The target was probable ubiquitin-conjugating enzyme E2 W-B.

Target sequence: MASMQKRLQKELLALQNDPPPGMTLNEKSVQNTITQWIVDMEGASGTLYEGEKFQLLFKFSSRYPFDSPQVSQNIKY

Starting minibinder sequence: MSPELRVFAILLMMAEKPPKSPELRRLIVDTILDYAAKVVKASLKGNPEERRIAFRGLDEVAERLGIPRERVFEEFYRRLARKLQ

Co-folded model of the target and the binder:
Amino acid sequence: MASMQKRLQKELLALQNDPPPGMTLNEKSVQNTITQWIVDMEGASGTLYEGEKFQLLFKFSSRYPFDSPQVSQNIKY
Amino acid sequence: MSPELRVFAILLMMAEKPPKSPELRRLIVDTILDYAAKVVKASLKGNPEERRIAFRGLDEVAERLGIPRERVFEEFYRRLARKLQ
């Protein structure tokens, strides 16, 4: 728990400082729990998803980083 | 398309312009490799073409992030082996 939380805090800071293009972290989601990140994404120009918007949920288990996060997608029309 | 492949494709989009942060690059790469293994595992009982798509995506990860192909596939196969056990 503590080592996973420490690692997630470092990775969250990195995301806030250098977000991938088109990615926006929902700050409210991580205030509730650091183990679940809600991320809004917009497809970059020249990609298969150009102009499309997605919301991803990253769920980090207690075994992280030995297990990778589970990623779910919400599809918005 | 399988749910695993759909997530894999979106994760590849995140790698189009990889972040400069080593921590984020590692997280993205590790997650992509894990989902590539999930795609291949699912393709054994599903559509075999989806594993070819996964292998093509791994080539793209190697190129975009400047990681030797051999390292990418070595890590991928390690993850796949664990999922098949």

Every structure and outcome described here came from a model's prediction, and none from an experiment.

The first variant carried D30E, in the binder's second helix, and under this edit the predicted interface became neither stronger nor weaker. D30 had made a backbone hydrogen bond with target S68, whereas the longer glutamate only grazed that serine. With the charge conserved, the bond seemed to count for little. The starting design remained the parent sequence.

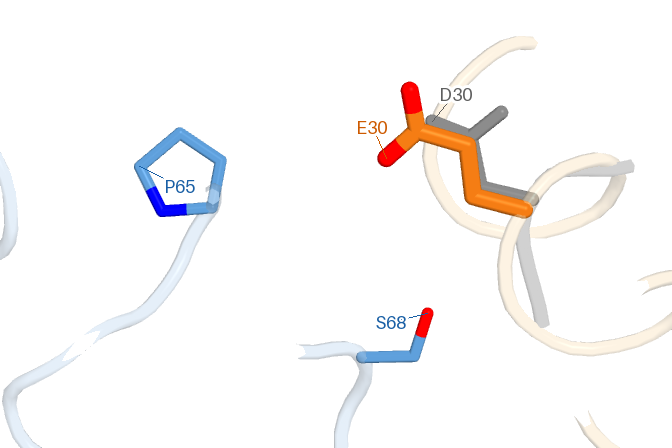
D30E near target P65 and S68, with the old side chain in gray, the new one in orange and target residues in blue. Dashes in these pictures mark polar contacts in a single prediction; some don't hold up in repeat predictions, and the text doesn't count them.

Once T31W was made, also in helix 2, the binder was predicted to grip the target more loosely than the parent sequence did. The threonine had only brushed target S68, P69 and V71, and the tryptophan variant could not be placed reliably on the target. Perhaps so large a ring was hard to accommodate among the side chains then around it. The edit was dropped.

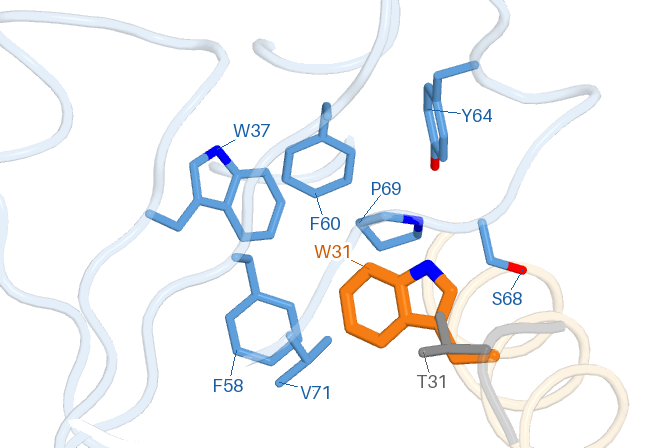
T31W with target W37, F58, F60, Y64, S68, P69 and V71.

L27Q, one helical turn earlier, was strongly unfavorable for predicted binding. L27 had nestled against target W37, F60, Y64 and P69, and with glutamine there the model found no convincing binding mode. Three aromatic rings and a proline suit a leucine well, and probably offered a polar amide little in return for shedding its water. The leucine stayed.

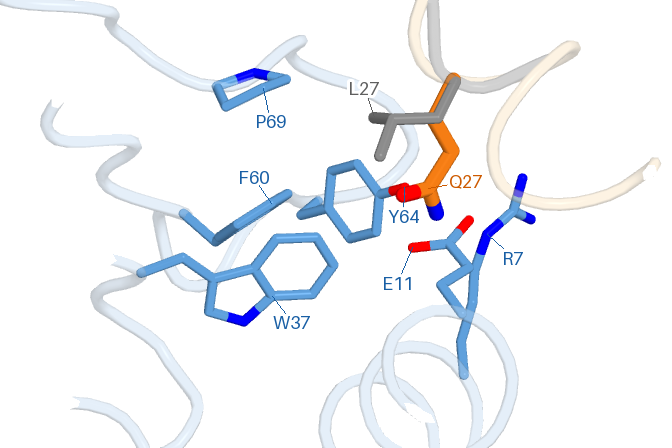
L27Q laid onto the earlier design's pose, with target R7, E11, W37, F60, Y64 and P69.

L24R left the design a far weaker binder in the prediction. Near the start of helix 2, L24 had rested on target A14 and L15, while the arginine variant had no dependable position on the target. A long, charged side chain was presumably a poor match for that small nonpolar patch, and the edit was discarded.

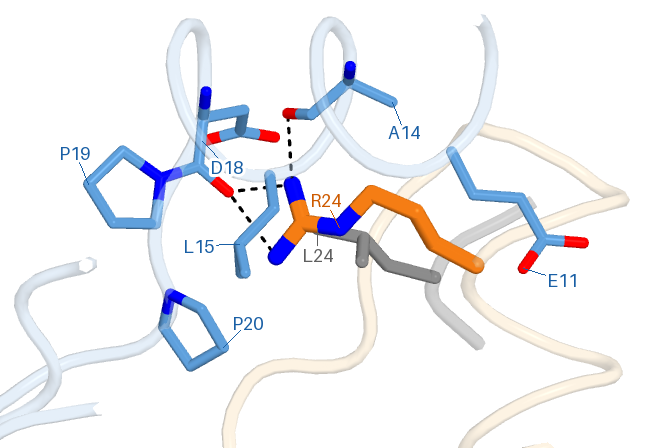
L24R with target E11, A14, L15, D18, P19 and P20.

When Y35Q was introduced farther along helix 2, predicted binding improved. Y35 had lain against target V71 and hydrogen-bonded to its backbone, yet the glutamine scarcely reached it. The gains appeared on the binder's first helix, where V7 now met target S72, I10 met target M41, and M14 met target P20. Removing the bulky ring may have let that helix settle closer. This variant became the parent sequence.

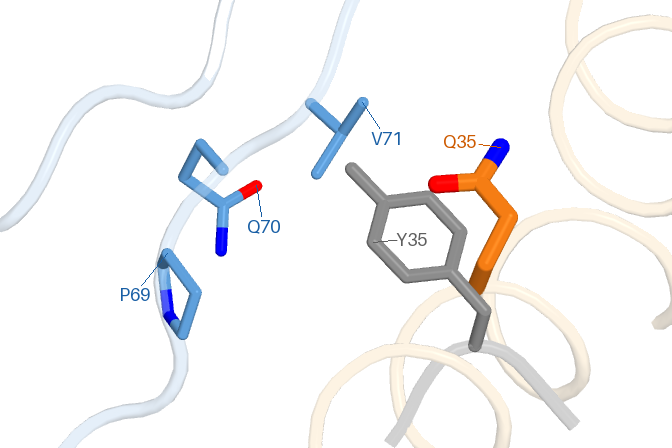
Y35Q with target P69, Q70 and V71.

Under D30E, now tried alongside Q35, the modelled interface was about as strong as before. In this background D30 made only glancing contact with target S68, and the glutamate did no more than skim target P65 and S68. Neither acid was well engaged, and D30 was retained.

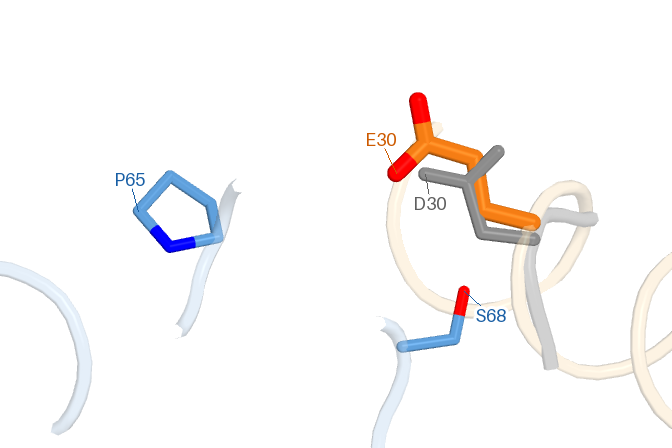
D30E with target P65 and S68.

With A9V made in helix 1, the binder was expected to hold the target about as tightly as the parent sequence did. Alanine and valine both leaned on target Y49, so the extra methyl groups found no new partner. The edit was not kept.

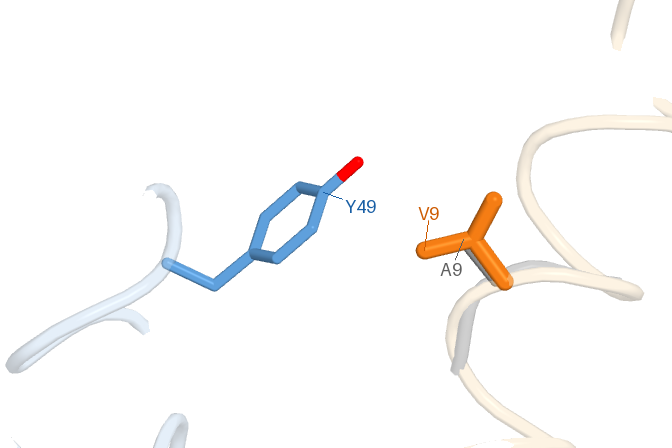
A9V beside target Y49.

A9E, at the same position, was neutral for computed binding. The glutamate exchanged packing against target Y49 for a hydrogen bond to it. Binder R6 also gained packing with target F54 and a hydrogen bond to target Q73, and binder L11 reached target V71. These additions brought no clear benefit, possibly because partly desolvating a carboxylate offset them. A9 stayed.

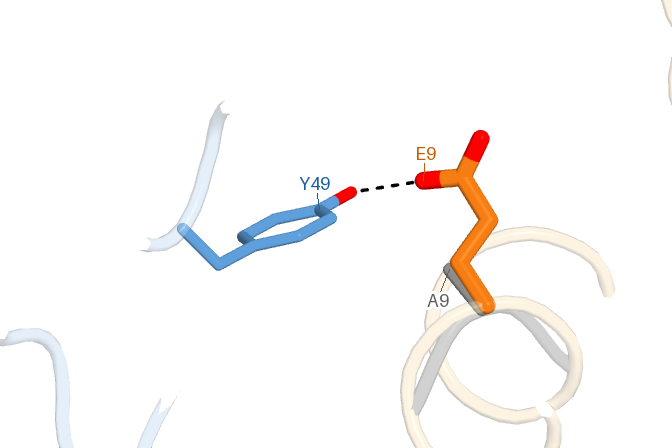
A9E beside target Y49.

S21R, in the loop between the first two helices, made for a weaker predicted binder. The serine had hardly touched target A14, while the arginine packed against it, and binder E23 picked up target E11 and A14. However, binder M14 lost target P20, and binder K20 lost its backbone hydrogen bond with target D18. The arginine may have shifted the loop at the expense of more useful contacts, and it was not carried forward.

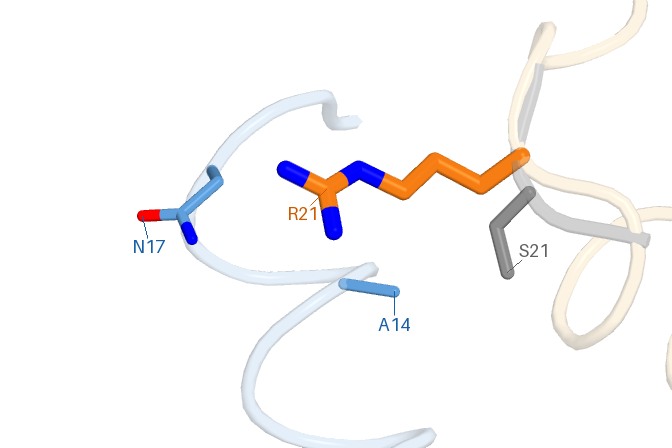
S21R with target A14 and N17.

When E23Q was introduced at the start of helix 2, modelled binding held steady. E23 had formed a salt bridge with target K10, and the neutral glutamine merely brushed target R7, K10 and E11. Salt bridges that compete with water often contribute little, which could be why this one was dispensable. The parent sequence was unchanged.

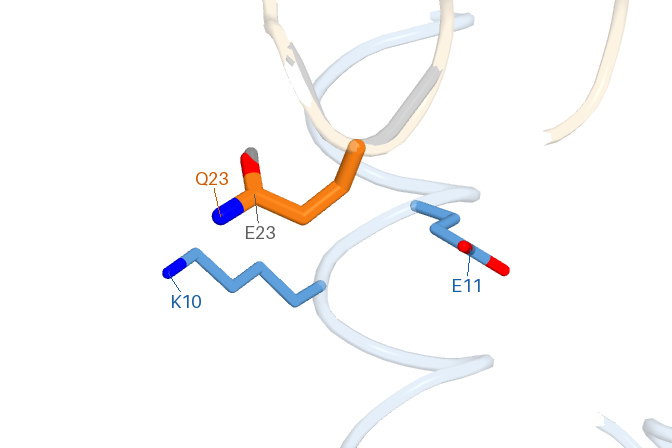
E23Q with target K10 and E11.

Under T31W, this time made in the parent sequence carrying Q35, the predicted interface became stronger. T31 had packed only against target P69, whereas the indole spanned target W37, F58 and P69, a natural setting for an aromatic ring. Binder L11 and M14 gave up target F58, and binder L27 exchanged target W37 for E11. Binder L24 also reached target D18, and binder D30 hydrogen-bonded to target S68.

The same edit had hurt the prediction while tyrosine occupied binder position 35, one turn away. The likeliest reading is that Y35Q gave the tryptophan room, or allowed a pose in which it fitted. The parent sequence now carried both edits.

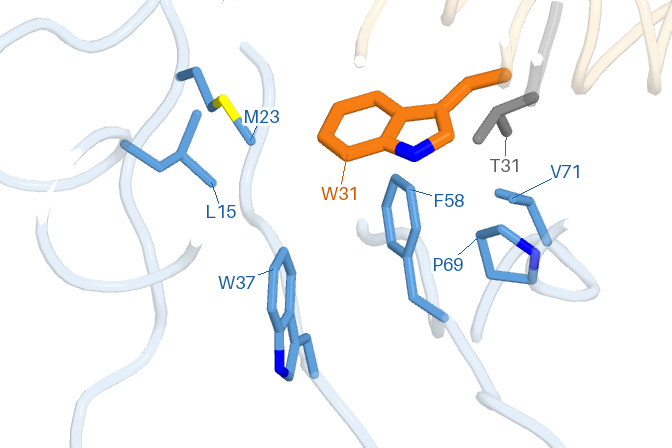
T31W with target L15, M23, W37, F58, P69 and V71.

Once K38E was made, later in helix 2, the computed grip was about as tight as that of the parent sequence. The lysine had hydrogen-bonded to target Q70, and the glutamate found no lasting partner. Since even a charge reversal was tolerated, that bond was probably a minor one. K38 was kept.

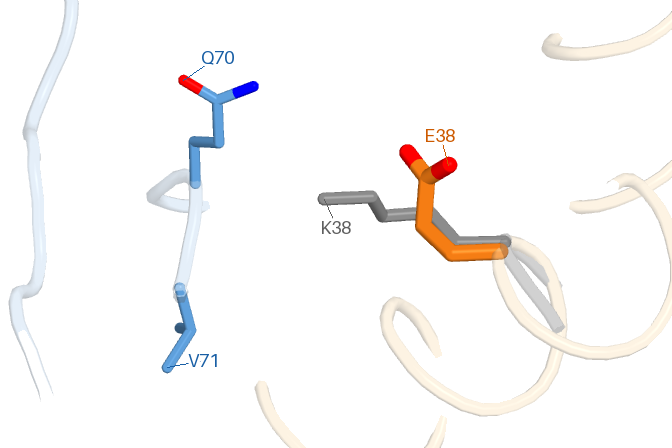
K38E with target Q70 and V71.

E16D, at the end of helix 1, was predicted to be neutral for binding. E16 had only skirted target A44 and T47, and the shorter aspartate made no consistent contact. There was apparently little to lose, and E16 remained.

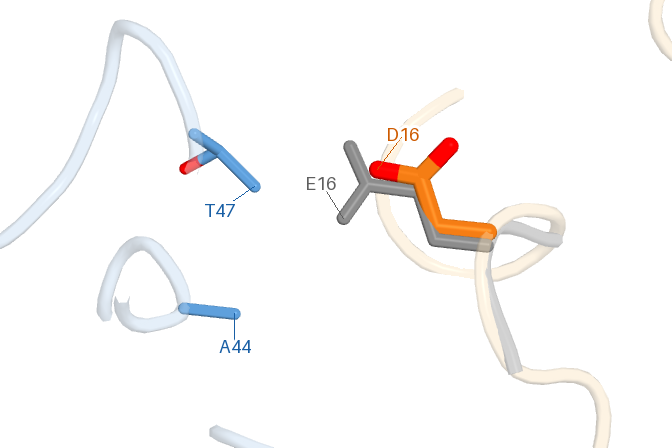
E16D with target A44 and T47.

L24T left the design a stronger binder in the model. The leucine had lain against target A14, L15 and D18, while the threonine hydrogen-bonded to the backbone of target A14 and packed against target P20. Nearby, binder P19 gained target P20, binder S21 gained target D18, and binder L27 took up target L15, although binder M14 lost target M23 and binder K17 eased away from target P21. Unlike arginine, a compact side chain with a hydroxyl could plausibly engage the target backbone while letting the adjoining loop draw in. The edit joined the parent sequence.

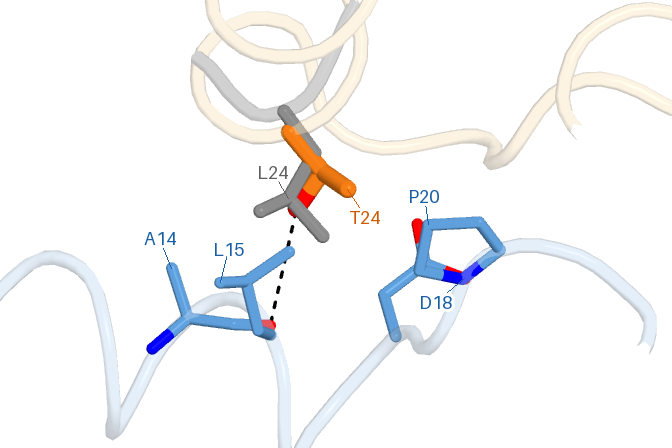
L24T with target A14, L15, D18 and P20.

When K17H was introduced into the loop after helix 1, predicted binding stayed level. Lysine and histidine alike made only passing contact with target P21, suggesting that this position now lay on the fringe of the interface. The lysine was retained.

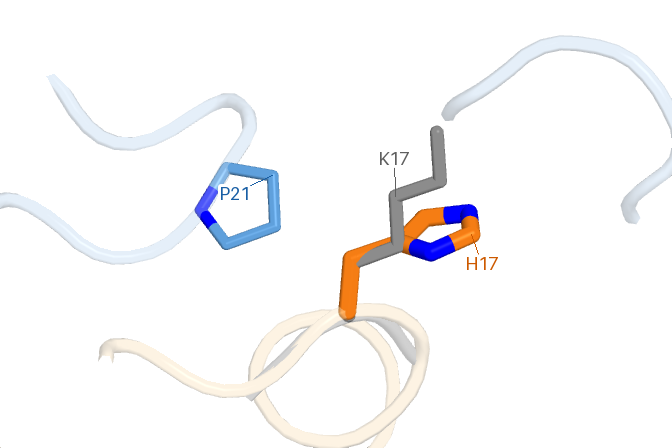
K17H beside target P21.

Under R82K, in helix 4, the computed interface neither strengthened nor weakened. R82 had formed a salt bridge with target D67 and a hydrogen bond to the backbone of target F66, but it also sat near the positive charge of target R63. The lysine just grazed target F66. Lost attraction and relieved repulsion may have roughly cancelled, and R82 stayed.

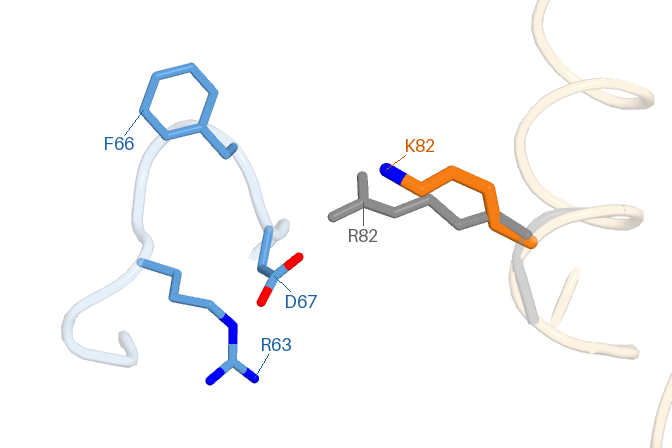
R82K with target R63, F66 and D67.

The best design overall carried Y35Q, T31W and L24T. It was predicted to bind far better than the starting minibinder, and its interface was modelled with confidence.

Final sequence: MSPELRVFAILLMMAEKPPKSPETRRLIVDWILDQAAKVVKASLKGNPEERRIAFRGLDEVAERLGIPRERVFEEFYRRLARKLQ

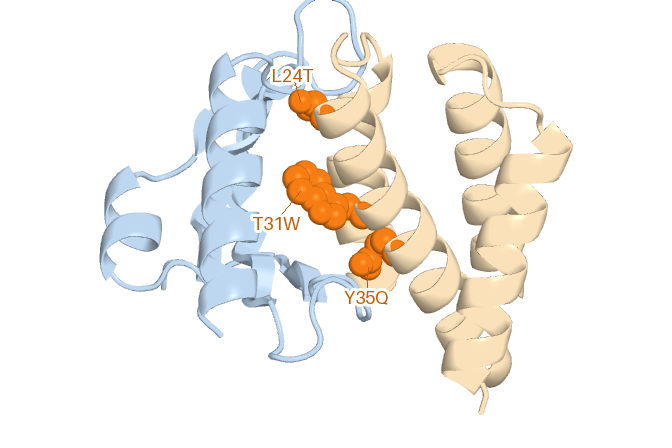
The whole final complex, with the target in pale blue, the binder in pale orange and the side chains changed by L24T, T31W and Y35Q as orange spheres.

Against this target, the predictions favored an interface built around the binder's second helix. They preferred a nonpolar leucine at 27, a compact hydrogen-bonding threonine at 24, and a tryptophan at 31 covering target L15, M23, W37, F58 and P69, provided that position 35 held glutamine in place of tyrosine. On helix 1, binder V7, I10, M13 and M14 supplied further nonpolar packing across target P20, M41, Y49, F54, L56 and V71, though no variant tested them.

The edits tried at binder positions 9, 16, 17, 23, 30, 38 and 82 made little predicted difference, even when a hydrogen bond or salt bridge came or went. What the predictions disfavored in the binder was glutamine at 27, arginine at 21 or especially 24, and tryptophan at 31 while tyrosine remained at 35.